Scientist: The target is a thioredoxin-like fold domain-containing protein from Pseudomonadota.

Its sequence is: MRSGAGNLATLAMLFGCLKGSTAARSARLWLAILAWLPGALGAAEGSLAVARDFARDGRDLSAKRLPMLVLYSQADCPWCERARREYLVPMQRDAAYRDRVMLRQIDIDSDAPLTDFAGHPTTHREFGKAERARVAPTVMIYGPGGERLSDPIVGFRIPDFYGAYLERAIDEGLATVRRSAK

The starting minibinder is: QEDIDKLLEEKVSKLPEARKEHEKLQADLEKALKEFEGDSDEEIRAFNRKYHKKLYDLYKKYGEKLQ

The predicted pose of the binder on its target:
């Protein structure tokens, strides 16, 4: 019956992170602990939030007047990993994007359960098929009701161009949602 | 090793001829996608495997030229 020691080690790691060290990725576990409570908030340290309930997400988007960016991915996709690592995960972590776009991932080869924008049960595979997202990666921008707000970004583009395509689609989607919410 | 690979990819992405070849690859992808009628997992995976290989070959080709 050894008790209490884990809390002190936990506090020491938090203190180390607050000293501005860029040392261990494991030191960010304290932020992950704080993110566990809401379940949906900072859960995506190092990965995109996986889509589960677009009807709930749609209500949140409507309240915040935001678009959603959906990444359509698949297993064993190095170019999907590059899109996540170099662009989308950094966006998800950046406070400047938190008021511009919600990020979600769909795995087009997965039977993971999903509630669609209309509140109907489906899967990632079935939703991706209905959206005709057959290339990995593909990015689509959605409004709160599941309306597409921009042309799909199909495939991985040259890094300098890919970022610009993402920013343009986000800005256009945000502008549309903000106009419509009057 | 991983850092070196990333540096080579960054240099490749800035080469004018690599950019032009990537743009053609994109146009070919979008044309092929318009004609693609498959919707099974096997068909979709095969389509993506072909596309992903073309991207890999592009970066390998120009990465070797920089070495």
């Amino acid at each position: 019956m050894r008790s209490g020691a884990g809390n002190l080690a936990t506090l020491a790691m938090l203190f180390g992170c607050l000293k501005g060290s860029t040392a261990a990725r494991s030191a960010r576990l304290w932020l992950a602990i704080l993110a566990w409570l809401p379940g949906a908030l900072g859960a995506a340290e190092g990965s995109l939030a996986v889509a589960r309930d677009f009807a709930r997400d749609g209500r949140d988007l409507s309240a915040k007047r935001l678009p959603m960016l959906v990444l359509y991915s698949q297993a064993d996709c190095p170019w999907c990993e590059r899109a996540r690592r170099e662009y989308l995960v950094p966006m998800q972590r950046d406070a400047a994007y938190r008021d511009r776009v919600m990020l979600r991932q769909i795995d087009i080869d997965s039977d993971a359960p999903l509630t669609d924008f209309a509140g109907h049960p489906t899967t990632h595979r079935e939703f991706g098929k209905a959206e005709r997202a057959r290339v990995a990666p593909t990015v689509m921008i959605y409004g709160p009701g599941g309306e597409r707000l921009s042309d799909p970004i199909v495939g991985f583009r040259i890094p300098d161009f890919y970022g610009a395509y993402l920013e343009r689609a986000i800005d256009e989607g945000l502008a549309t949602v903000r106009r419509s919410a009057k | 090793q991983e850092d070196i690979d990333k540096l080579l990819e960054e240099k490749v992405s800035k080469l004018p001829e690599a950019r032009k070849e990537h743009e053609k690859l994109q146009a070919d992808l979008e044309k092929a996608l318009k004609e693609f009628e498959g919707d099974s997992d096997e068909e979709i995976r095969a389509f993506n495997r072909k596309y992903h290989k073309k991207l890999y070959d592009l970066y390998k080709k120009y990465g070797e030229k920089l070495q």

Every structure and change in binding here is predicted rather than measured.

How would you describe the impact of the binder replacements L29Y and Y59F?

Colleague: Strongly negative, the predictions say, so the start remains the best design so far. Binder Tyr29 touches target Val135 as leucine does, and Phe59 keeps target Trp79 while adding Ile158 and Pro159. However, binder His22 and Leu33 lose backbone hydrogen bonds, so the fit may be disturbed elsewhere.

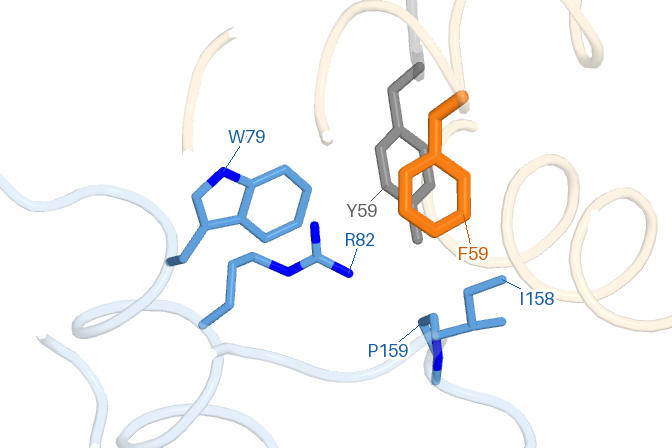
Y59F near target Trp79, Ile158 and Pro159, with the old side chain gray, the new one orange and target residues blue. Only one of the repeated predictions is pictured each time, with dashes for its possible hydrogen bonds; only those that persist from model to model count as bonds in the text.

Scientist: Tell me whether D41Y with F47E affects binding.

Colleague: It seems to: predicted binding weakens sharply. Binder Asp41's salt bridge to target Arg125 is removed, and a charge replaces the ring lying against target Val135. No reliable pose emerges, so the new contacts are unknown.

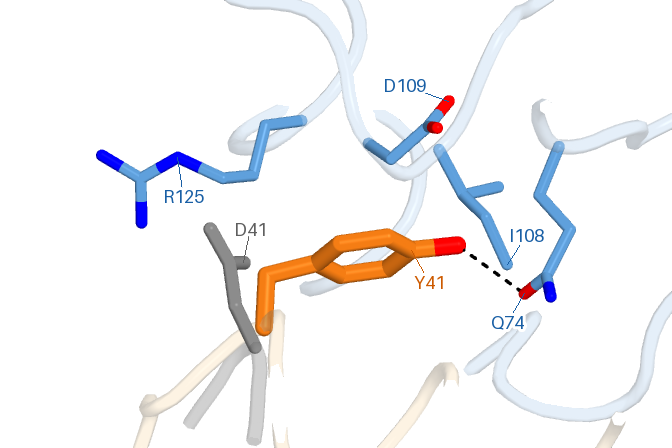
D41Y with target Gln74, Ile108, Asp109 and Arg125.

Scientist: Indicate whether H52Y with L55Q raises, lowers or preserves binding.

Colleague: Lowers it, by prediction. Binder Tyr52 still meets target Cys77 and Trp79 but lacks histidine's hydrogen bond to the latter. Binder Gln55 trades leucine's nonpolar contact with target Phe156 for a backbone hydrogen bond, perhaps a poor exchange on an aromatic patch.

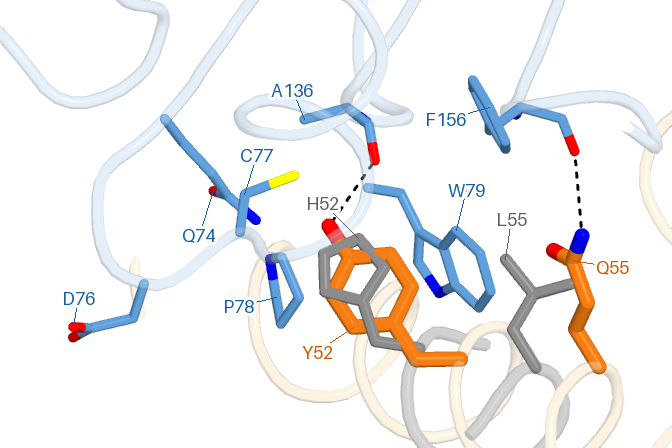
H52Y and L55Q with target Cys77, Trp79, Ala136 and Phe156.

Scientist: Does L29A with L33F weaken the interaction?

Colleague: Yes, it greatly weakens the modelled interaction. Binder Ala29 no longer reaches target Val135, while Phe33 leaves target Arg134 and sits against Val135 and Val154. The larger ring apparently cannot compensate for the shorter neighbour.

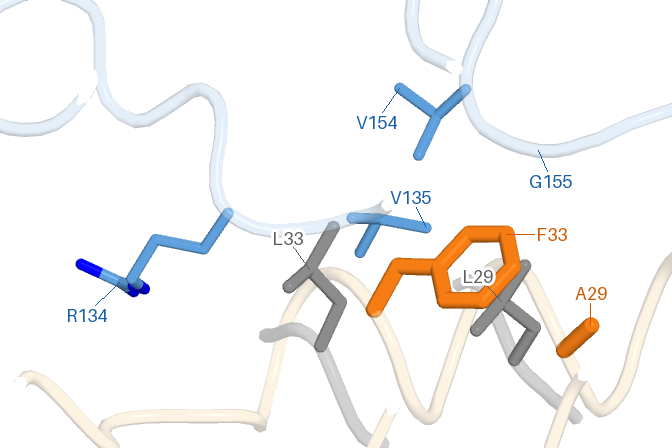
L29A and L33F with target Arg134, Val135 and Val154.

Scientist: How would you describe the impact of K14V with L29R?

Colleague: Very negative, most likely, and no dependable pose is predicted. Valine cannot make binder Lys14's salt bridge to target Asp160, and arginine brings charge where leucine covers target Val135. Either could hurt.

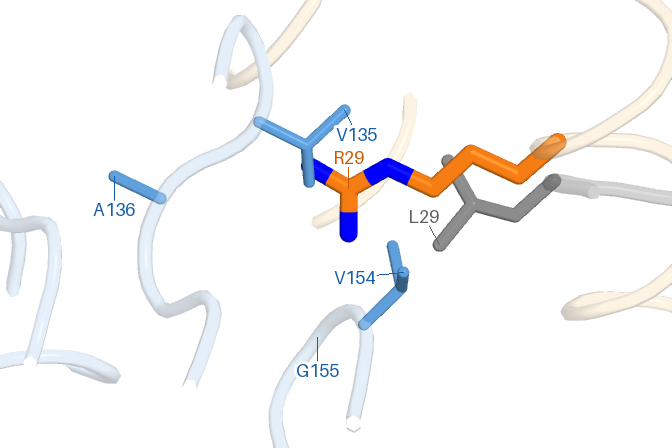
L29R with target Val135, Ala136 and Val154.

Scientist: Tell me whether H22V with F36Q affects binding.

Colleague: It seems to: computed binding weakens. Binder Val22 retains target Ile158 but loses histidine's contact with Arg157 and its hydrogen bond to the Phe156 backbone. Binder Gln36 only grazes target Arg134, which phenylalanine both rests against and holds through a backbone hydrogen bond.

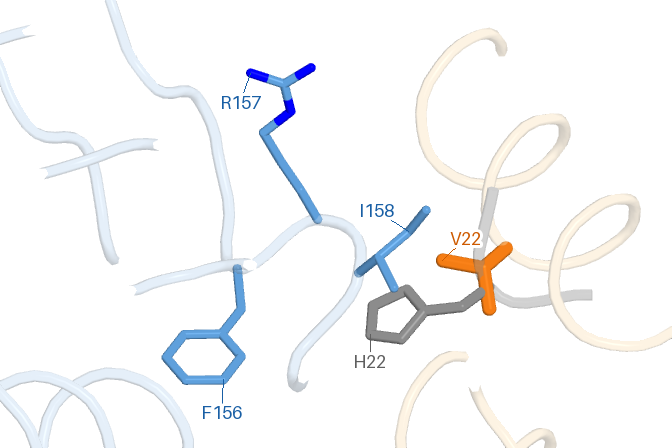
H22V with target Phe156, Arg157 and Ile158.

Scientist: Does D39Y with R45H raise, lower or preserve binding?

Colleague: It is predicted to lower it. Binder Tyr39 gives up aspartate's contact with target Lys129. Binder His45, shorter than arginine and mostly neutral, loses the salt bridge to target Asp109 and merely brushes Gln74.

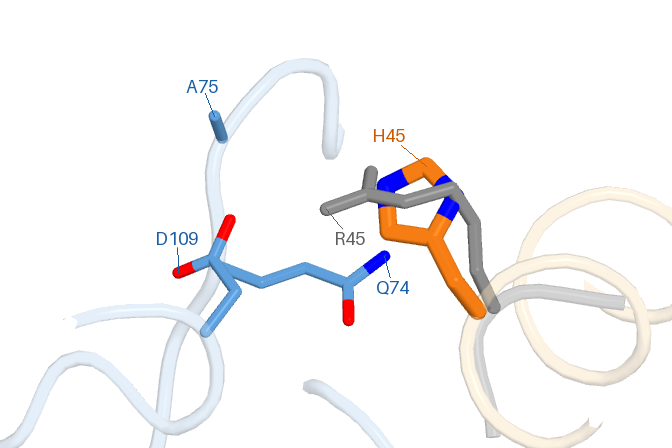
R45H with target Gln74, Ala75 and Asp109.

Scientist: Does D41T with R49K weaken the interaction?

Colleague: No, the predicted interaction tightens, and both carry forward in the best design so far. Binder Thr41 exchanges the salt bridge with target Arg125 for contact with Asp109 and a hydrogen bond to its backbone. A small neutral side chain plausibly suits that acidic neighbour. Binder position 49 has no lasting contact either way, so threonine is the likelier contributor, though this step doesn't isolate it.

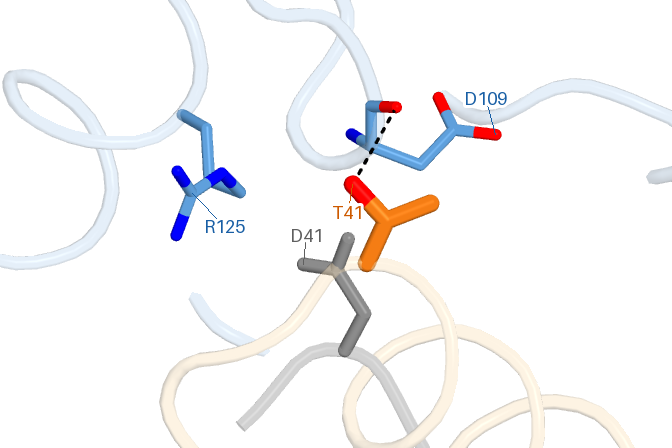
D41T with target Asp109 and Arg125.

Scientist: On that new background, what is the impact of L29Q with D39S?

Colleague: Strongly negative, by prediction. Binder Ser39 still touches target Lys129 but lacks the salt bridge that aspartate makes in this design. Binder Gln29 stays against target Val135, where a polar amide probably fits less well than leucine.

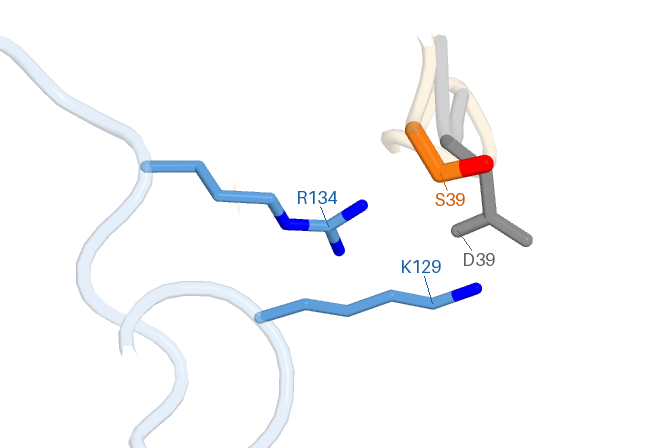
D39S with target Lys129 and Arg134.

Scientist: Tell me whether D5A with Q26K affects binding.

Colleague: It seems to: modelled binding falls steeply. Alanine removes binder Asp5's salt bridges to target Arg82 and Arg85. Binder Lys26 loses glutamine's hydrogen bond to the target Val154 backbone and sits near target Arg157, where like charges may repel.

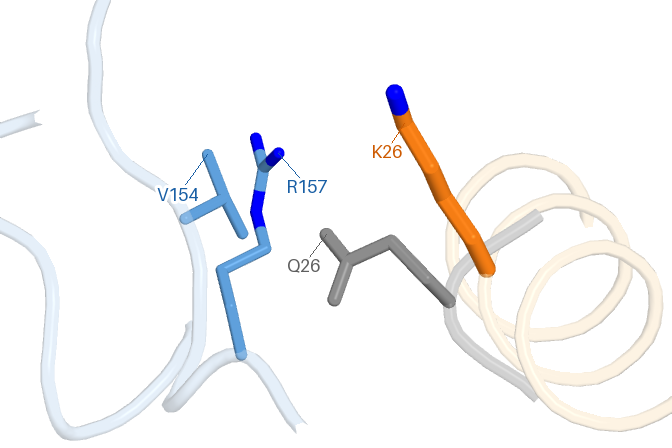
Q26K with target Val154 and Arg157.

Scientist: Indicate whether L33F with T41D raises, lowers or preserves binding.

Colleague: Lowers it greatly, as computed. Binder Asp41 returns to target Arg125, abandoning Asp109. Binder Phe33 touches target Arg134 and Val135 just as leucine does, yet the distant salt bridges to target Asp160 disappear. The ring's bulk may add to the cost of the reversal.

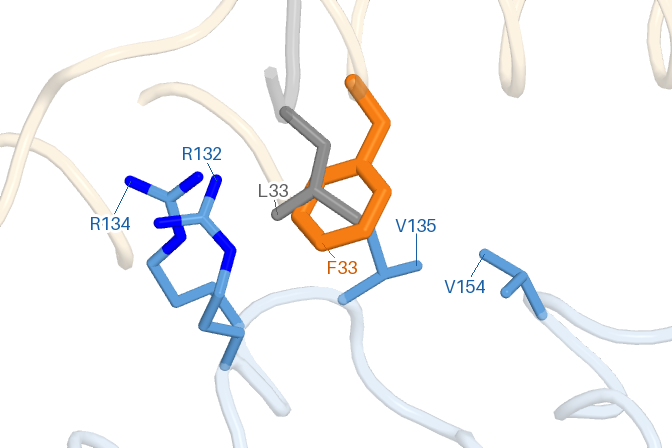
L33F with target Arg134, Val135 and Val154.

Scientist: Does R45H with Y51T weaken the interaction?

Colleague: Yes, severely in the prediction, which settles on no clear pose. Binder Arg45 pairs with target Asp109, and Tyr51 lies across target Val135 and Gly155 while hydrogen bonding to the Phe156 backbone. The shorter replacements probably cannot reproduce those contacts.

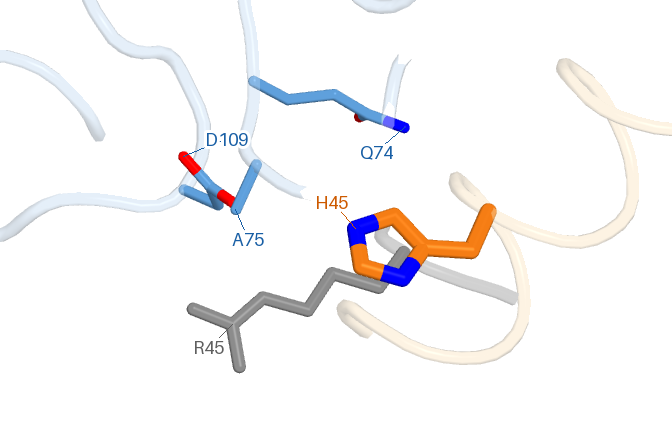
R45H beside target Gln74, Ala75 and Asp109.

Scientist: How would you describe the impact of E9L with L25F?

Colleague: Positive, the predictions suggest, so both join the best design so far. Binder Glu9 has no stable partner going into this step, whereas Leu9 nestles against target Trp79, Arg82 and Pro159. Binder Asp3 also gains salt bridges to target Arg82 and Arg85. Covering nonpolar surface may explain the gain, although binder Phe25, which like leucine has no regular target contact, could help indirectly.

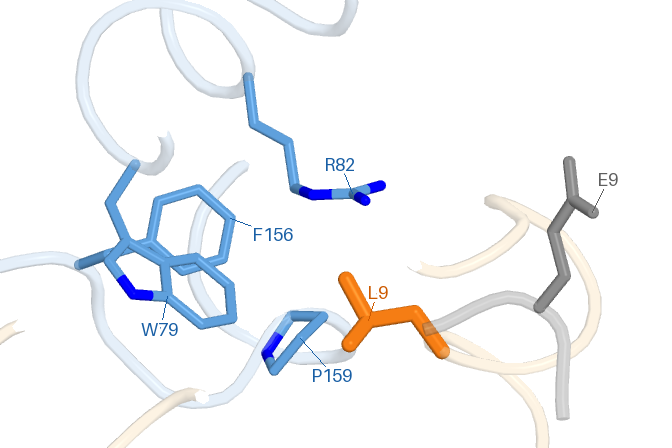
E9L with target Trp79, Arg82 and Pro159.

Scientist: Tell me whether E2N with D28E affects binding.

Colleague: It doesn't appear to: predicted binding is about the same, and neither is kept. Neither binder position engages the target consistently, before or after.

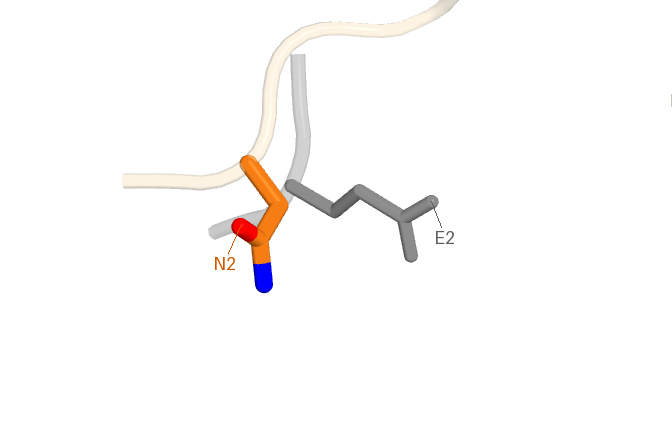
E2N, with no target residue near enough to draw.

Scientist: Does H22F with L33D raise, lower or preserve binding?

Colleague: It is expected to lower it. Binder Asp33 turns leucine's contact with target Arg134 into a salt bridge, but Phe22 cannot hydrogen bond to target Phe156 as histidine does. The binder shifts, and its Lys14 loses target Asp160.

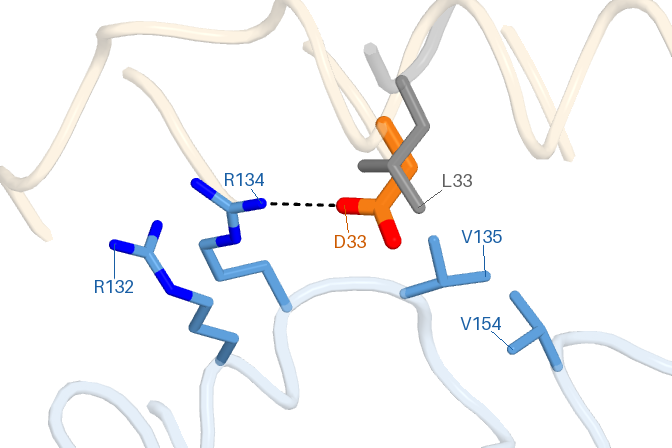
L33D with target Arg134, Val135 and Val154.

Scientist: Does E2N with H22F weaken the interaction?

Colleague: Yes, it weakens the predicted interaction. Binder Phe22 touches target Ile158 and Pro159 but loses Arg157 and the Phe156 hydrogen bond, and the pose moves again. Binder Asn2 has no steady partner and looks harmless alongside D28E, which points to the missing histidine.

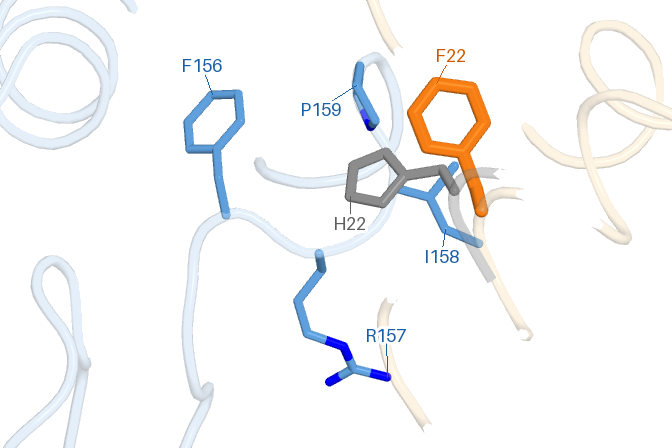
H22F with target Phe156, Arg157, Ile158 and Pro159.

Scientist: Which design is best overall?

Colleague: The one carrying E9L, L25F, D41T and R49K. It is predicted to bind better than the start, with a confidently modelled interface.

Its sequence is: QEDIDKLLLEKVSKLPEARKEHEKFQADLEKALKEFEGDSTEEIRAFNKKYHKKLYDLYKKYGEKLQ

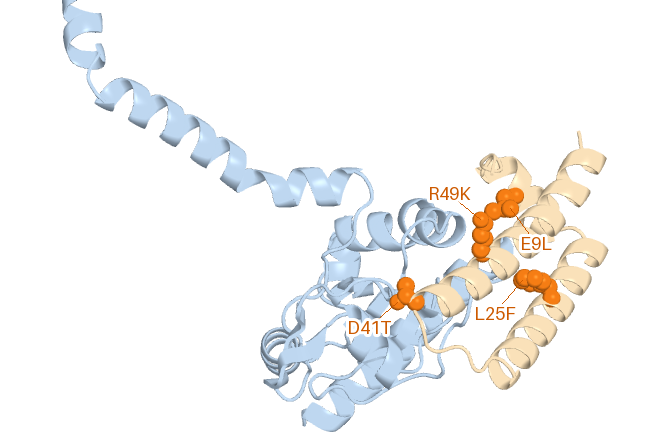
The final complex, target pale blue and binder pale orange, with side chains that differ from the start as orange spheres.

Scientist: What does this target want from a binder?

Colleague: The predictions favor nonpolar cover on two patches: binder Leu29 and Leu33 on target Val135, and binder Leu9 and Leu55 on target Trp79. They also favor side chains that hydrogen bond to the target's backbone: binder His22 and Tyr51 to Phe156, Gln26 to Val154, Asn48 and His52 to Ala136. Binder Asn48 is never varied, so its role rests on the structure alone.

Around the edges, they favor a small, neutral binder Thr41 beside target Asp109, along with complementary charges. Binder Arg45 meets target Asp109, binder Lys14 and Arg19 meet target Asp160, binder Asp39 meets target Lys129, and an acid near the binder's N-terminus meets target Arg82 and Arg85.

On the binder, they argue against tiny, polar, charged or aromatic side chains at 29, phenylalanine or aspartate at 33, nonpolar ones at 22, and positive charge at 26. Because the replacements come in pairs, each of these single-position preferences is an inference.